Stepwise mutation of an antibody Fv against an Ig-like domain-containing protein

The starting design was an antibody Fv modelled against an Ig-like domain-containing protein from jawed vertebrates (Gnathostomata), possibly a single domain of it. It sat across a patch of strands and the adjoining loops. All structures and binding effects were computed, not measured, and may be mistaken.

Target sequence: CSSLPYRSRLRQEDSPPRIVEHPSDLIVSKGEPATLNCKAEGRPAPTVEWYKDGERVETDRDNPRSHRMLLPSGSLFFLRIVHGRRSKPDDGSYVCVARNYLGEAVSHNASLEVASKYSFPPLLQVIGACGDH

Starting design: VH: QVQLVQSGAEVKKPGASVKVSCKASGYTLNKYLIHWVRQAPGQRLEWMGWIVPEYDIAKYSQKFQGRVTITRDTSASTAYMELSSLRSEDTAVYYCAGNSLSGSYGRAFAYWGQGTLVTVSS VL: DIQMTQSPSTLSASVGDRVTITCRASQSIDDDLAWYQQKPGKAPKLLIYDASSLASGVPSRFSGSGSGTEFTLTISSLQPDDFATYYCQQNLLVYATFGQGTKVEIK

Folding the sequences together gives this model.
Amino acid sequence: CSSLPYRSRLRQEDSPPRIVEHPSDLIVSKGEPATLNCKAEGRPAPTVEWYKDGERVETDRDNPRSHRMLLPSGSLFFLRIVHGRRSKPDDGSYVCVARNYLGEAVSHNASLEVASKYSFPPLLQVIGACGDH
Amino acid sequence: QVQLVQSGAEVKKPGASVKVSCKASGYTLNKYLIHWVRQAPGQRLEWMGWIVPEYDIAKYSQKFQGRVTITRDTSASTAYMELSSLRSEDTAVYYCAGNSLSGSYGRAFAYWGQGTLVTVSS
Amino acid sequence: DIQMTQSPSTLSASVGDRVTITCRASQSIDDDLAWYQQKPGKAPKLLIYDASSLASGVPSRFSGSGSGTEFTLTISSLQPDDFATYYCQQNLLVYATFGQGTKVEIK
Repeated sequence: CSSLPYRSRLRQEDSPPRIVEHPSDLIVSKGEPATLNCKAEGRPAPTVEWYKDGERVETDRDNPRSHRMLLPSGSLFFLRIVHGRRSKPDDGSYVCVARNYLGEAVSHNASLEVASKYSFPPLLQVIGACGDH
Repeated sequence: QVQLVQSGAEVKKPGASVKVSCKASGYTLNKYLIHWVRQAPGQRLEWMGWIVPEYDIAKYSQKFQGRVTITRDTSASTAYMELSSLRSEDTAVYYCAGNSLSGSYGRAFAYWGQGTLVTVSS
Repeated sequence: DIQMTQSPSTLSASVGDRVTITCRASQSIDDDLAWYQQKPGKAPKLLIYDASSLASGVPSRFSGSGSGTEFTLTISSLQPDDFATYYCQQNLLVYATFGQGTKVEIK
């Protein structure tokens, strides 16, 4: 204890970020909710940001009216998936990035794809509909 | 069928708080977005805020920020709206309303509670 | 914030009349617009969602149209049960904004 520099001794307990839960690929319908998971560990607790196709994702931490919400865990929750005629769509390739003063960790890529509302043929809809209320 | 059933009418004095409940029946609260809307006598519908019960995320209208708190108890299938520092102009009918997370009505408020009259008078 | 303006504020009509109510948004809301009917002492009832889609159980005499900033609700042949106040609502954003209402009265 007394043989170590003050600064070195205080930092022995700190650790760089690590992603312990990575986002998975999603296929969702327009207007439906969705969640891209991300959980990071580190000391001090890392901050999490999301990137879509290399650009930082705007969340409710930037704009309280955003449809994308950064959960306390670091996961990205979409209130309603946007796949627009003229708006910026939500489909794309996502990563979460966790940072503290010791470094950063980057998750695996996860694709978010927007599907049509009617994902099965009309005949298959009749066959499969009775159990799906 | 989805039903939203609200607590009964309240009479309050200025400066008090009121907490209105909204119980969902027919299935679990976590499958909805729950909104709170009020209507003063002769006035338009006024959105106050909403909650995503699954993640316990609530957002509020700027007008009510700091005075309104929206919470939920998932085991009771119930959402709550609490309005503090009541004034006479807070006299209104308060509604809860819902849309399904996976519902066919888009983001429209397809399900409404019956309304709760809150009267604020000295 | 997106402001919603309805016209007219009050409309007098007879049973059998064709009734048209308009709703204007202060900026484009695509087709994220709903129409509600409200009778005195009752909660609003959803009529139209996504600008033109008829909600379950709503009579086919009700129809909605429009996109962007201009929207209409049409009642093709007014019935006694249709005398009520009608509200439009934008739901494009994570918050909602209602129009001021249009009261449809017996002429």

The prefixes H: and L: mark the binder's heavy and light chains, and residues without a prefix belong to the target. Numbering is sequential along each chain and follows no antibody scheme.

CDR-H2 covered the largely hydrophobic strand surface. H:Trp50 lay against Met69 and Leu79, H:Val52 against Phe77, and H:Ile57 against Met69 and Leu71, while H:Tyr55 rested on Leu71 and Phe77 and hydrogen-bonded to Thr35. Around this patch, H:Leu33 met Leu79, H:Leu101 met Pro33 and L:Tyr95 met Arg65. Salt bridges joined H:Lys59 to Asp60 and L:Asp32 to Arg80, which also lay against the like-charged H:Arg107. Each step mutated the best design so far, termed the incumbent, and was compared with it.

1. Asparagine in place of H:Arg107 (CDR-H3), with glutamate in place of L:Asp30 (CDR-L1), ranked higher than the starting design. The asparagine hydrogen-bonded to Arg80, replacing a close pairing of two arginines. The longer glutamate settled against Arg86, whereas aspartate had only grazed Arg85 and Arg86. As the pose shifted, L:Tyr95 gained a hydrogen bond to the Pro64 backbone and H:Leu101 left Pro33. Either a more compatible partner for Arg80 or the added reach may have helped, and both mutations were carried forward.

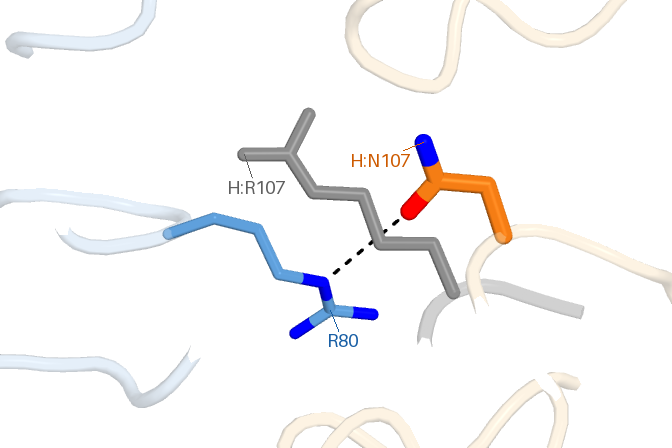
Asparagine (orange) in place of H:Arg107 (gray), with target Arg80 in blue. The close-ups each come from a single predicted structure, whose polar contacts are dashed; the text goes by what most predictions agree on, which may be fewer bonds.

2. Methionine in place of H:Val52 (CDR-H2) and lysine in place of H:Asn107 were together predicted to be neutral. Methionine lay on Phe77 as valine had. Lysine returned a positive charge to the side of Arg80, but also hydrogen-bonded to the Gly31 backbone. In the altered pose L:Asp32 formed a salt bridge with Arg80, while the hydrogen bonds to Thr35 and Pro64 and the contact of H:Ile57 with Met69 disappeared. Gains and losses may have cancelled, and the incumbent was retained.

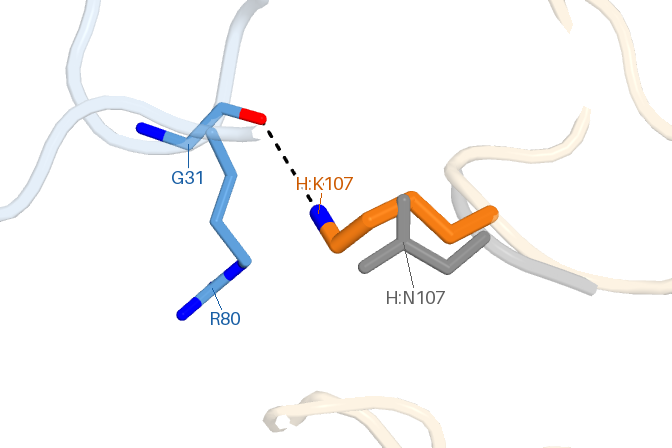
Lysine in place of H:Asn107 near target Gly31 and Arg80, with the old binder superposed on the new pose.

3. Arginine in place of H:Tyr55 (CDR-H2), combined with valine in place of H:Leu101 (CDR-H3), ranked far lower. The tyrosine had engaged Thr35, Leu71 and Phe77, and the leucine's backbone had hydrogen-bonded to Arg80. The mutant could not be placed reliably, so its contacts were unknown. Exchanging an aromatic ring for a charge over a hydrophobic surface was one plausible cost, although the valine could also have been responsible. Neither mutation was kept.

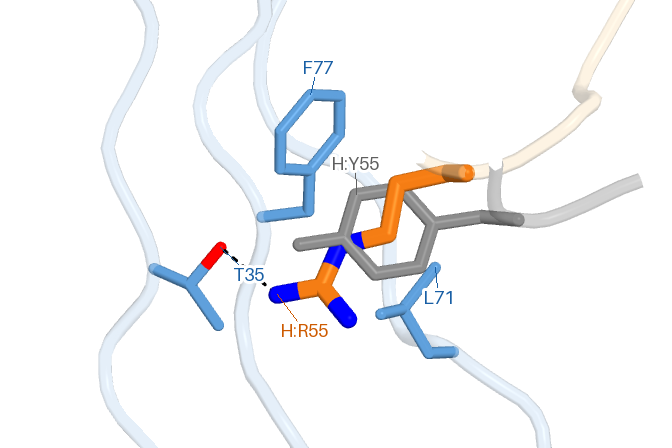
Arginine in place of H:Tyr55, with target Thr35, Leu71 and Phe77.

4. With methionine in place of L:Asn91 (CDR-L3), the design was predicted to bind better. The asparagine had made no consistent target contact, and the methionine only brushed Leu79. The pose moved, however, bringing H:Lys59 onto Met69, L:Val94 onto Arg65 and L:Glu30 into a salt bridge with Lys30, at the expense of the bond from L:Tyr95 to Pro64. The benefit of this nonpolar side chain therefore seemed largely indirect, arising from how the Fv was seated. The mutant became the incumbent.

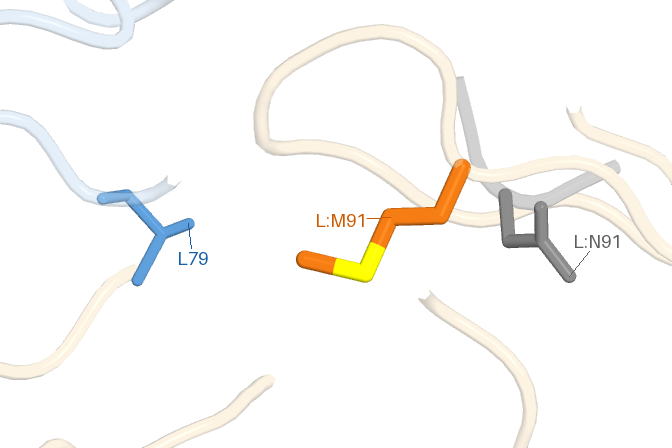
Methionine in place of L:Asn91, with target Leu79.

5. Arginine in place of H:Tyr55 and valine in place of H:Leu101, now applied to the new incumbent, were far inferior by the score. Arginine preserved the contacts with Thr35 and Phe77 but not Leu71. Valine lost the backbone bond to Arg80 and merely skimmed Glu32 and Pro33. A shifted pose added hydrogen bonds to Pro64, Ser87 and Arg80, but separated H:Ile57 from Leu71, H:Lys59 from Asp60 and H:Ser100 from Arg80. The new bonds apparently could not make up for the lost packing and salt bridge, and the pair was again discarded.

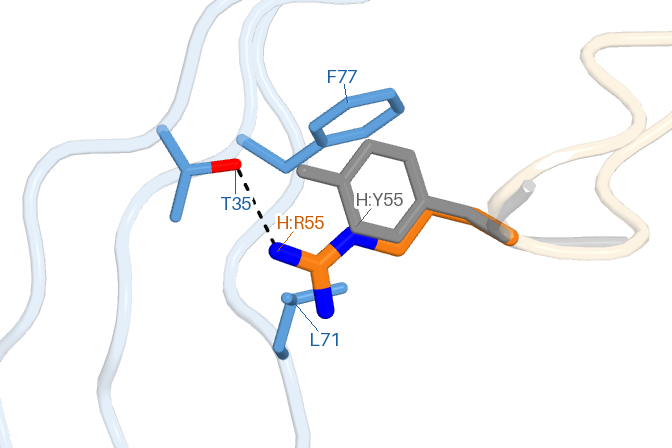
Arginine in place of H:Tyr55 near target Thr35, Leu71 and Phe77, with the old binder superposed on the new pose.

6. Aspartate in place of H:Asn107, with tyrosine in place of L:Glu30, was predicted to be deleterious. Aspartate turned the hydrogen bond with Arg80 into a salt bridge. Tyrosine stayed against Arg86 and bonded to its backbone, but gave up the salt bridge to Lys30. That loss, or the cost of stripping water from the new carboxylate, may have outweighed the gains. An attractive new charge pair thus did not guarantee improvement, and the incumbent stood.

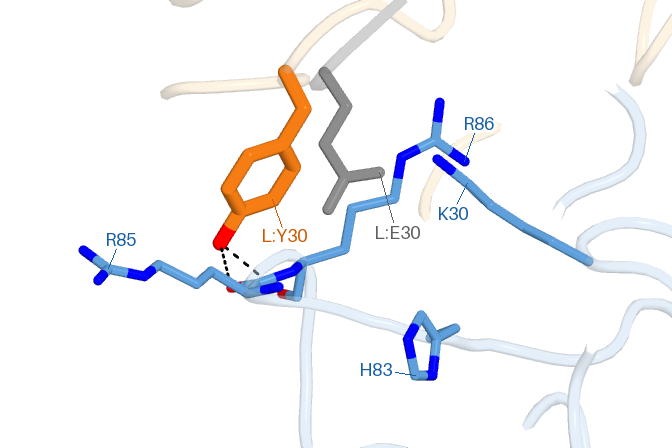
Tyrosine in place of L:Glu30, with target Lys30, His83, Arg85 and Arg86.

7. Tryptophan in place of both H:Val52 and L:Glu30 gave a design predicted to bind far worse. Valine had fitted against Phe77, and glutamate had engaged Lys30 and Arg86. No dependable pose emerged for the mutant, so crowding by one or both bulky indole rings remained a conjecture. Both mutations were dropped.

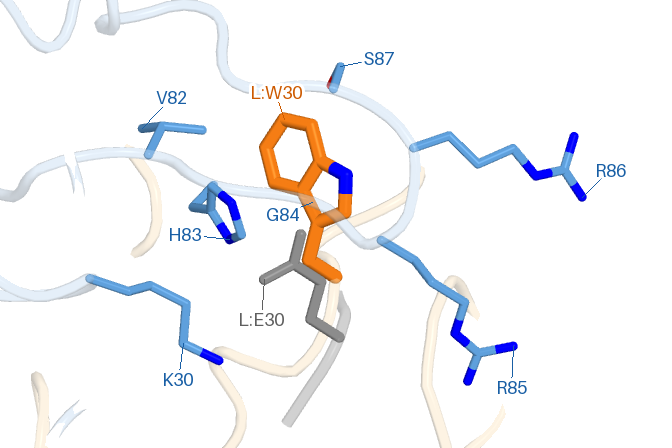
Tryptophan in place of L:Glu30, with target Lys30 and the stretch from Val82 to Ser87.

8. Histidine in place of H:Tyr55, as the sole mutation, ranked lower. The smaller ring still lay on Leu71 and Phe77 but made no hydrogen bond to Thr35. Elsewhere, a salt bridge from L:Asp31 to Arg85 appeared and that from L:Glu30 to Lys30 vanished. Histidine had kept the packing without the bond, and arginine the bond with only part of the packing, which suggested that tyrosine suited this site by supplying both. Tyrosine was retained.

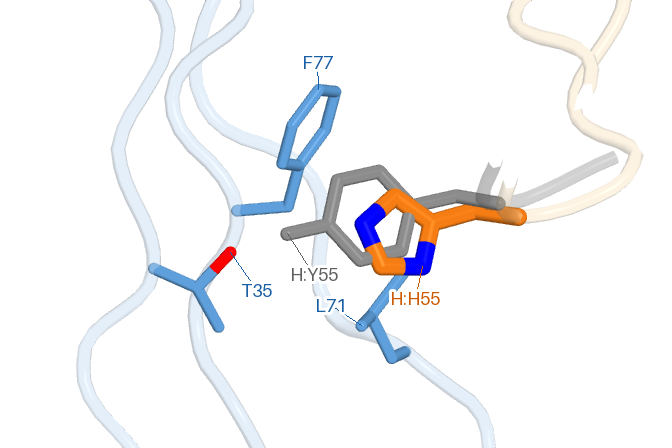
Histidine in place of H:Tyr55 near target Thr35, Leu71 and Phe77, with the old binder superposed on the new pose.

9. Leucine in place of both H:Tyr32 (CDR-H1) and H:Ile57 (CDR-H2) was superior by the score. Neither H:Tyr32 nor its replacement touched the target consistently. H:Leu57 kept Met69 and exchanged Leu71 for Phe77, while H:Leu101 regained Pro33 and L:Val94 reached Met69. The backbone bond from H:Ser100 to Arg80 and the salt bridge to Lys30 were lost. Leucine branches farther from the backbone than isoleucine and may have fitted the strand surface better, though an indirect effect of H:Leu32 could not be excluded. Both mutations entered the incumbent.

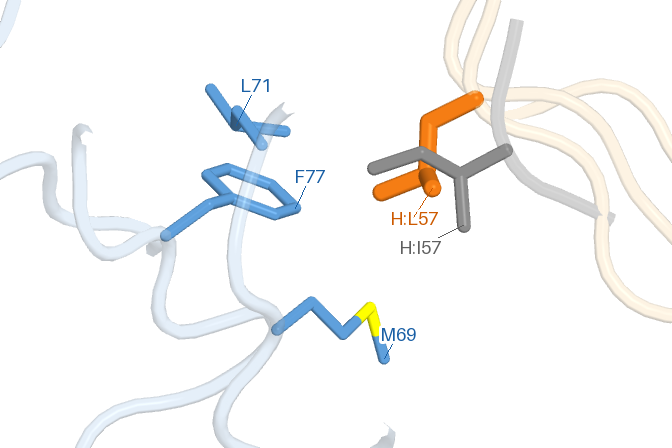
Leucine in place of H:Ile57, with target Met69, Leu71 and Phe77.

10. Phenylalanine in place of L:Tyr95 (CDR-L3) ranked about level with the incumbent. Either ring lay against Arg65, implying that the aromatic face provided the contact and that the hydroxyl added little in this pose. The mutation was not adopted.

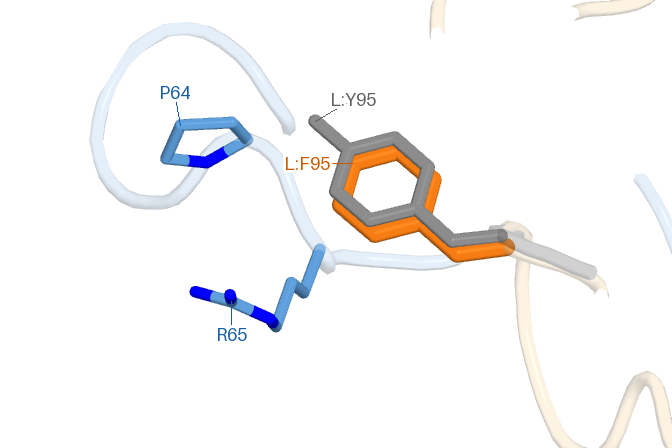
Phenylalanine in place of L:Tyr95, with target Pro64 and Arg65.

11. Valine in place of H:Leu57, with threonine in place of H:Gly106 (CDR-H3), was inferior by the score. The shorter valine lost Phe77 and only grazed Met69 and Leu71. Threonine, like glycine, made marginal contact with Arg80, and it also brushed Gly31. Although L:Val94 gained Leu79, H:Leu101 left Pro33, and both it and H:Asn107 lost their hydrogen bonds to Arg80. Insufficient reach in CDR-H2 or a disturbed CDR-H3 could each have explained the decline. The incumbent was unchanged.

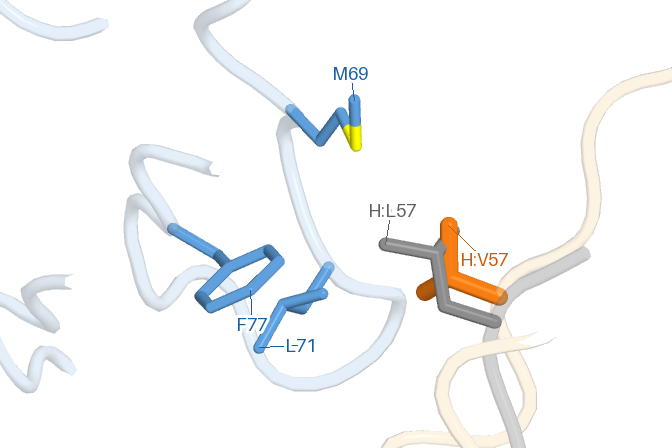
Valine in place of H:Leu57, with target Met69, Leu71 and Phe77.

12. Glutamate in place of H:Leu101 and isoleucine in place of L:Val94 (CDR-L3) were jointly predicted to be strongly deleterious. Isoleucine added His67 and Leu79 to the existing contacts with Arg65 and Met69, and H:Asn107 came to rest against Arg80. Glutamate, however, scarcely reached Pro33 and Phe77 and lacked the backbone bond to Arg80. Losing leucine's fit against the nonpolar Pro33 seemed the likelier cause, although the two mutations were not tested separately. Neither was retained.

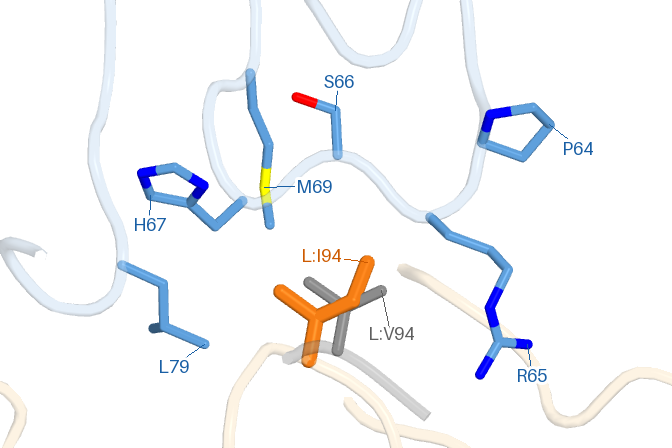
Isoleucine in place of L:Val94, with target Pro64 to His67, Met69 and Leu79.

13. Arginine in place of H:Lys31 (CDR-H1), with valine in place of H:Leu101, ranked far lower. Neither basic residue held a stable contact with the target, and valine preserved both the packing on Pro33 and the backbone bond to Arg80. The contacts did not explain this result. The recurrence of large declines whenever H:Leu101 was replaced nevertheless cast suspicion on the valine. The pair was rejected.

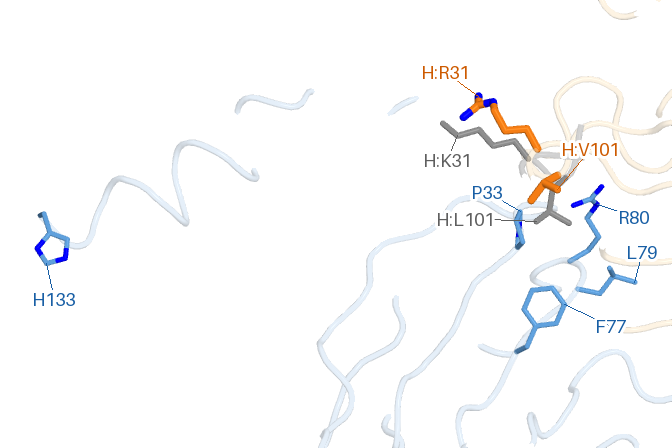
Valine in place of H:Leu101 and arginine in place of H:Lys31, with target Pro33, Phe77, Leu79, Arg80 and His133.

14. With alanine in place of H:Val52 and valine in place of H:Gly106, the Fv was predicted to bind far worse. Alanine relinquished Phe77 and only skimmed Leu79, while the new valine lay against Gly31. The pose shifted, H:Glu54 moved onto Pro33 and Phe77, and L:Val94 reached Leu79. As in step 11, H:Leu101 left Pro33, and its bond to Arg80 disappeared along with that of H:Asn107. This repetition suggested that glycine permitted a loop conformation that branched residues disrupted, though lost packing on Phe77 may also have mattered. The incumbent remained.

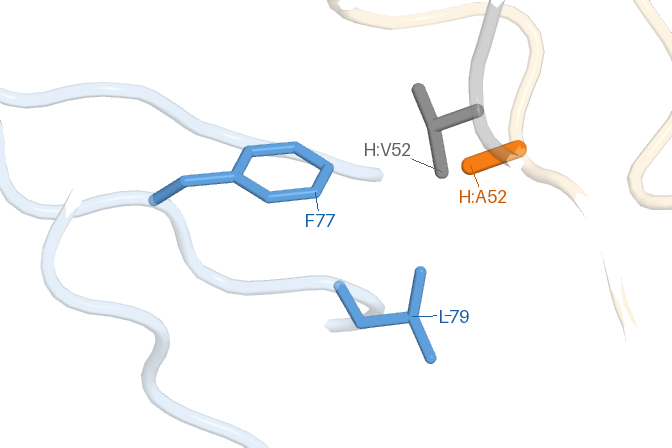
Alanine in place of H:Val52, with target Phe77 and Leu79.

The best design overall was that of step 9, which ranked far higher than the start and had a confidently predicted interface. It carried H:Leu32, H:Leu57, H:Asn107, L:Glu30 and L:Met91.

Final design: VH: QVQLVQSGAEVKKPGASVKVSCKASGYTLNKLLIHWVRQAPGQRLEWMGWIVPEYDLAKYSQKFQGRVTITRDTSASTAYMELSSLRSEDTAVYYCAGNSLSGSYGNAFAYWGQGTLVTVSS VL: DIQMTQSPSTLSASVGDRVTITCRASQSIEDDLAWYQQKPGKAPKLLIYDASSLASGVPSRFSGSGSGTEFTLTISSLQPDDFATYYCQQMLLVYATFGQGTKVEIK

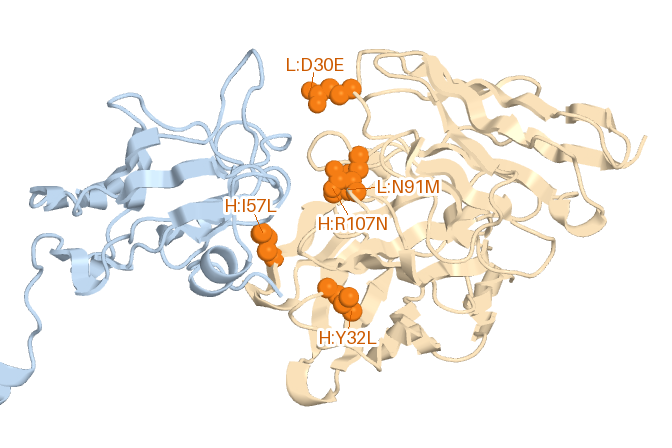
The final complex, with the target in pale blue, the binder in pale orange and the side chains that differ from the start as orange spheres.

Against this target, the predictions favored a hydrophobic CDR-H2 covering Met69, Leu71, Phe77 and Leu79. It comprised the aromatic H:Trp50, which was never varied, medium-sized nonpolar side chains at H:Val52 and H:Leu57, and H:Tyr55, whose ring packed while its hydroxyl could reach Thr35. In CDR-H3 they favored H:Leu101 against Pro33, the flexible H:Gly106 and the neutral, polar H:Asn107 beside Arg80, although these preferences came only from paired mutations. At the edges, H:Lys59 paired with Asp60, and Arg65 met the acidic framework residue L:Asp1, the nonpolar L:Val94 and the ring of L:Tyr95, for which phenylalanine served about equally. L:Met91 was preferred to asparagine despite little direct contact. The predictions argued against replacing H:Tyr55 or H:Leu101, shortening H:Leu57, making H:Val52 very large or very small, introducing a branched residue at H:Gly106, and exchanging L:Glu30 for an aromatic residue.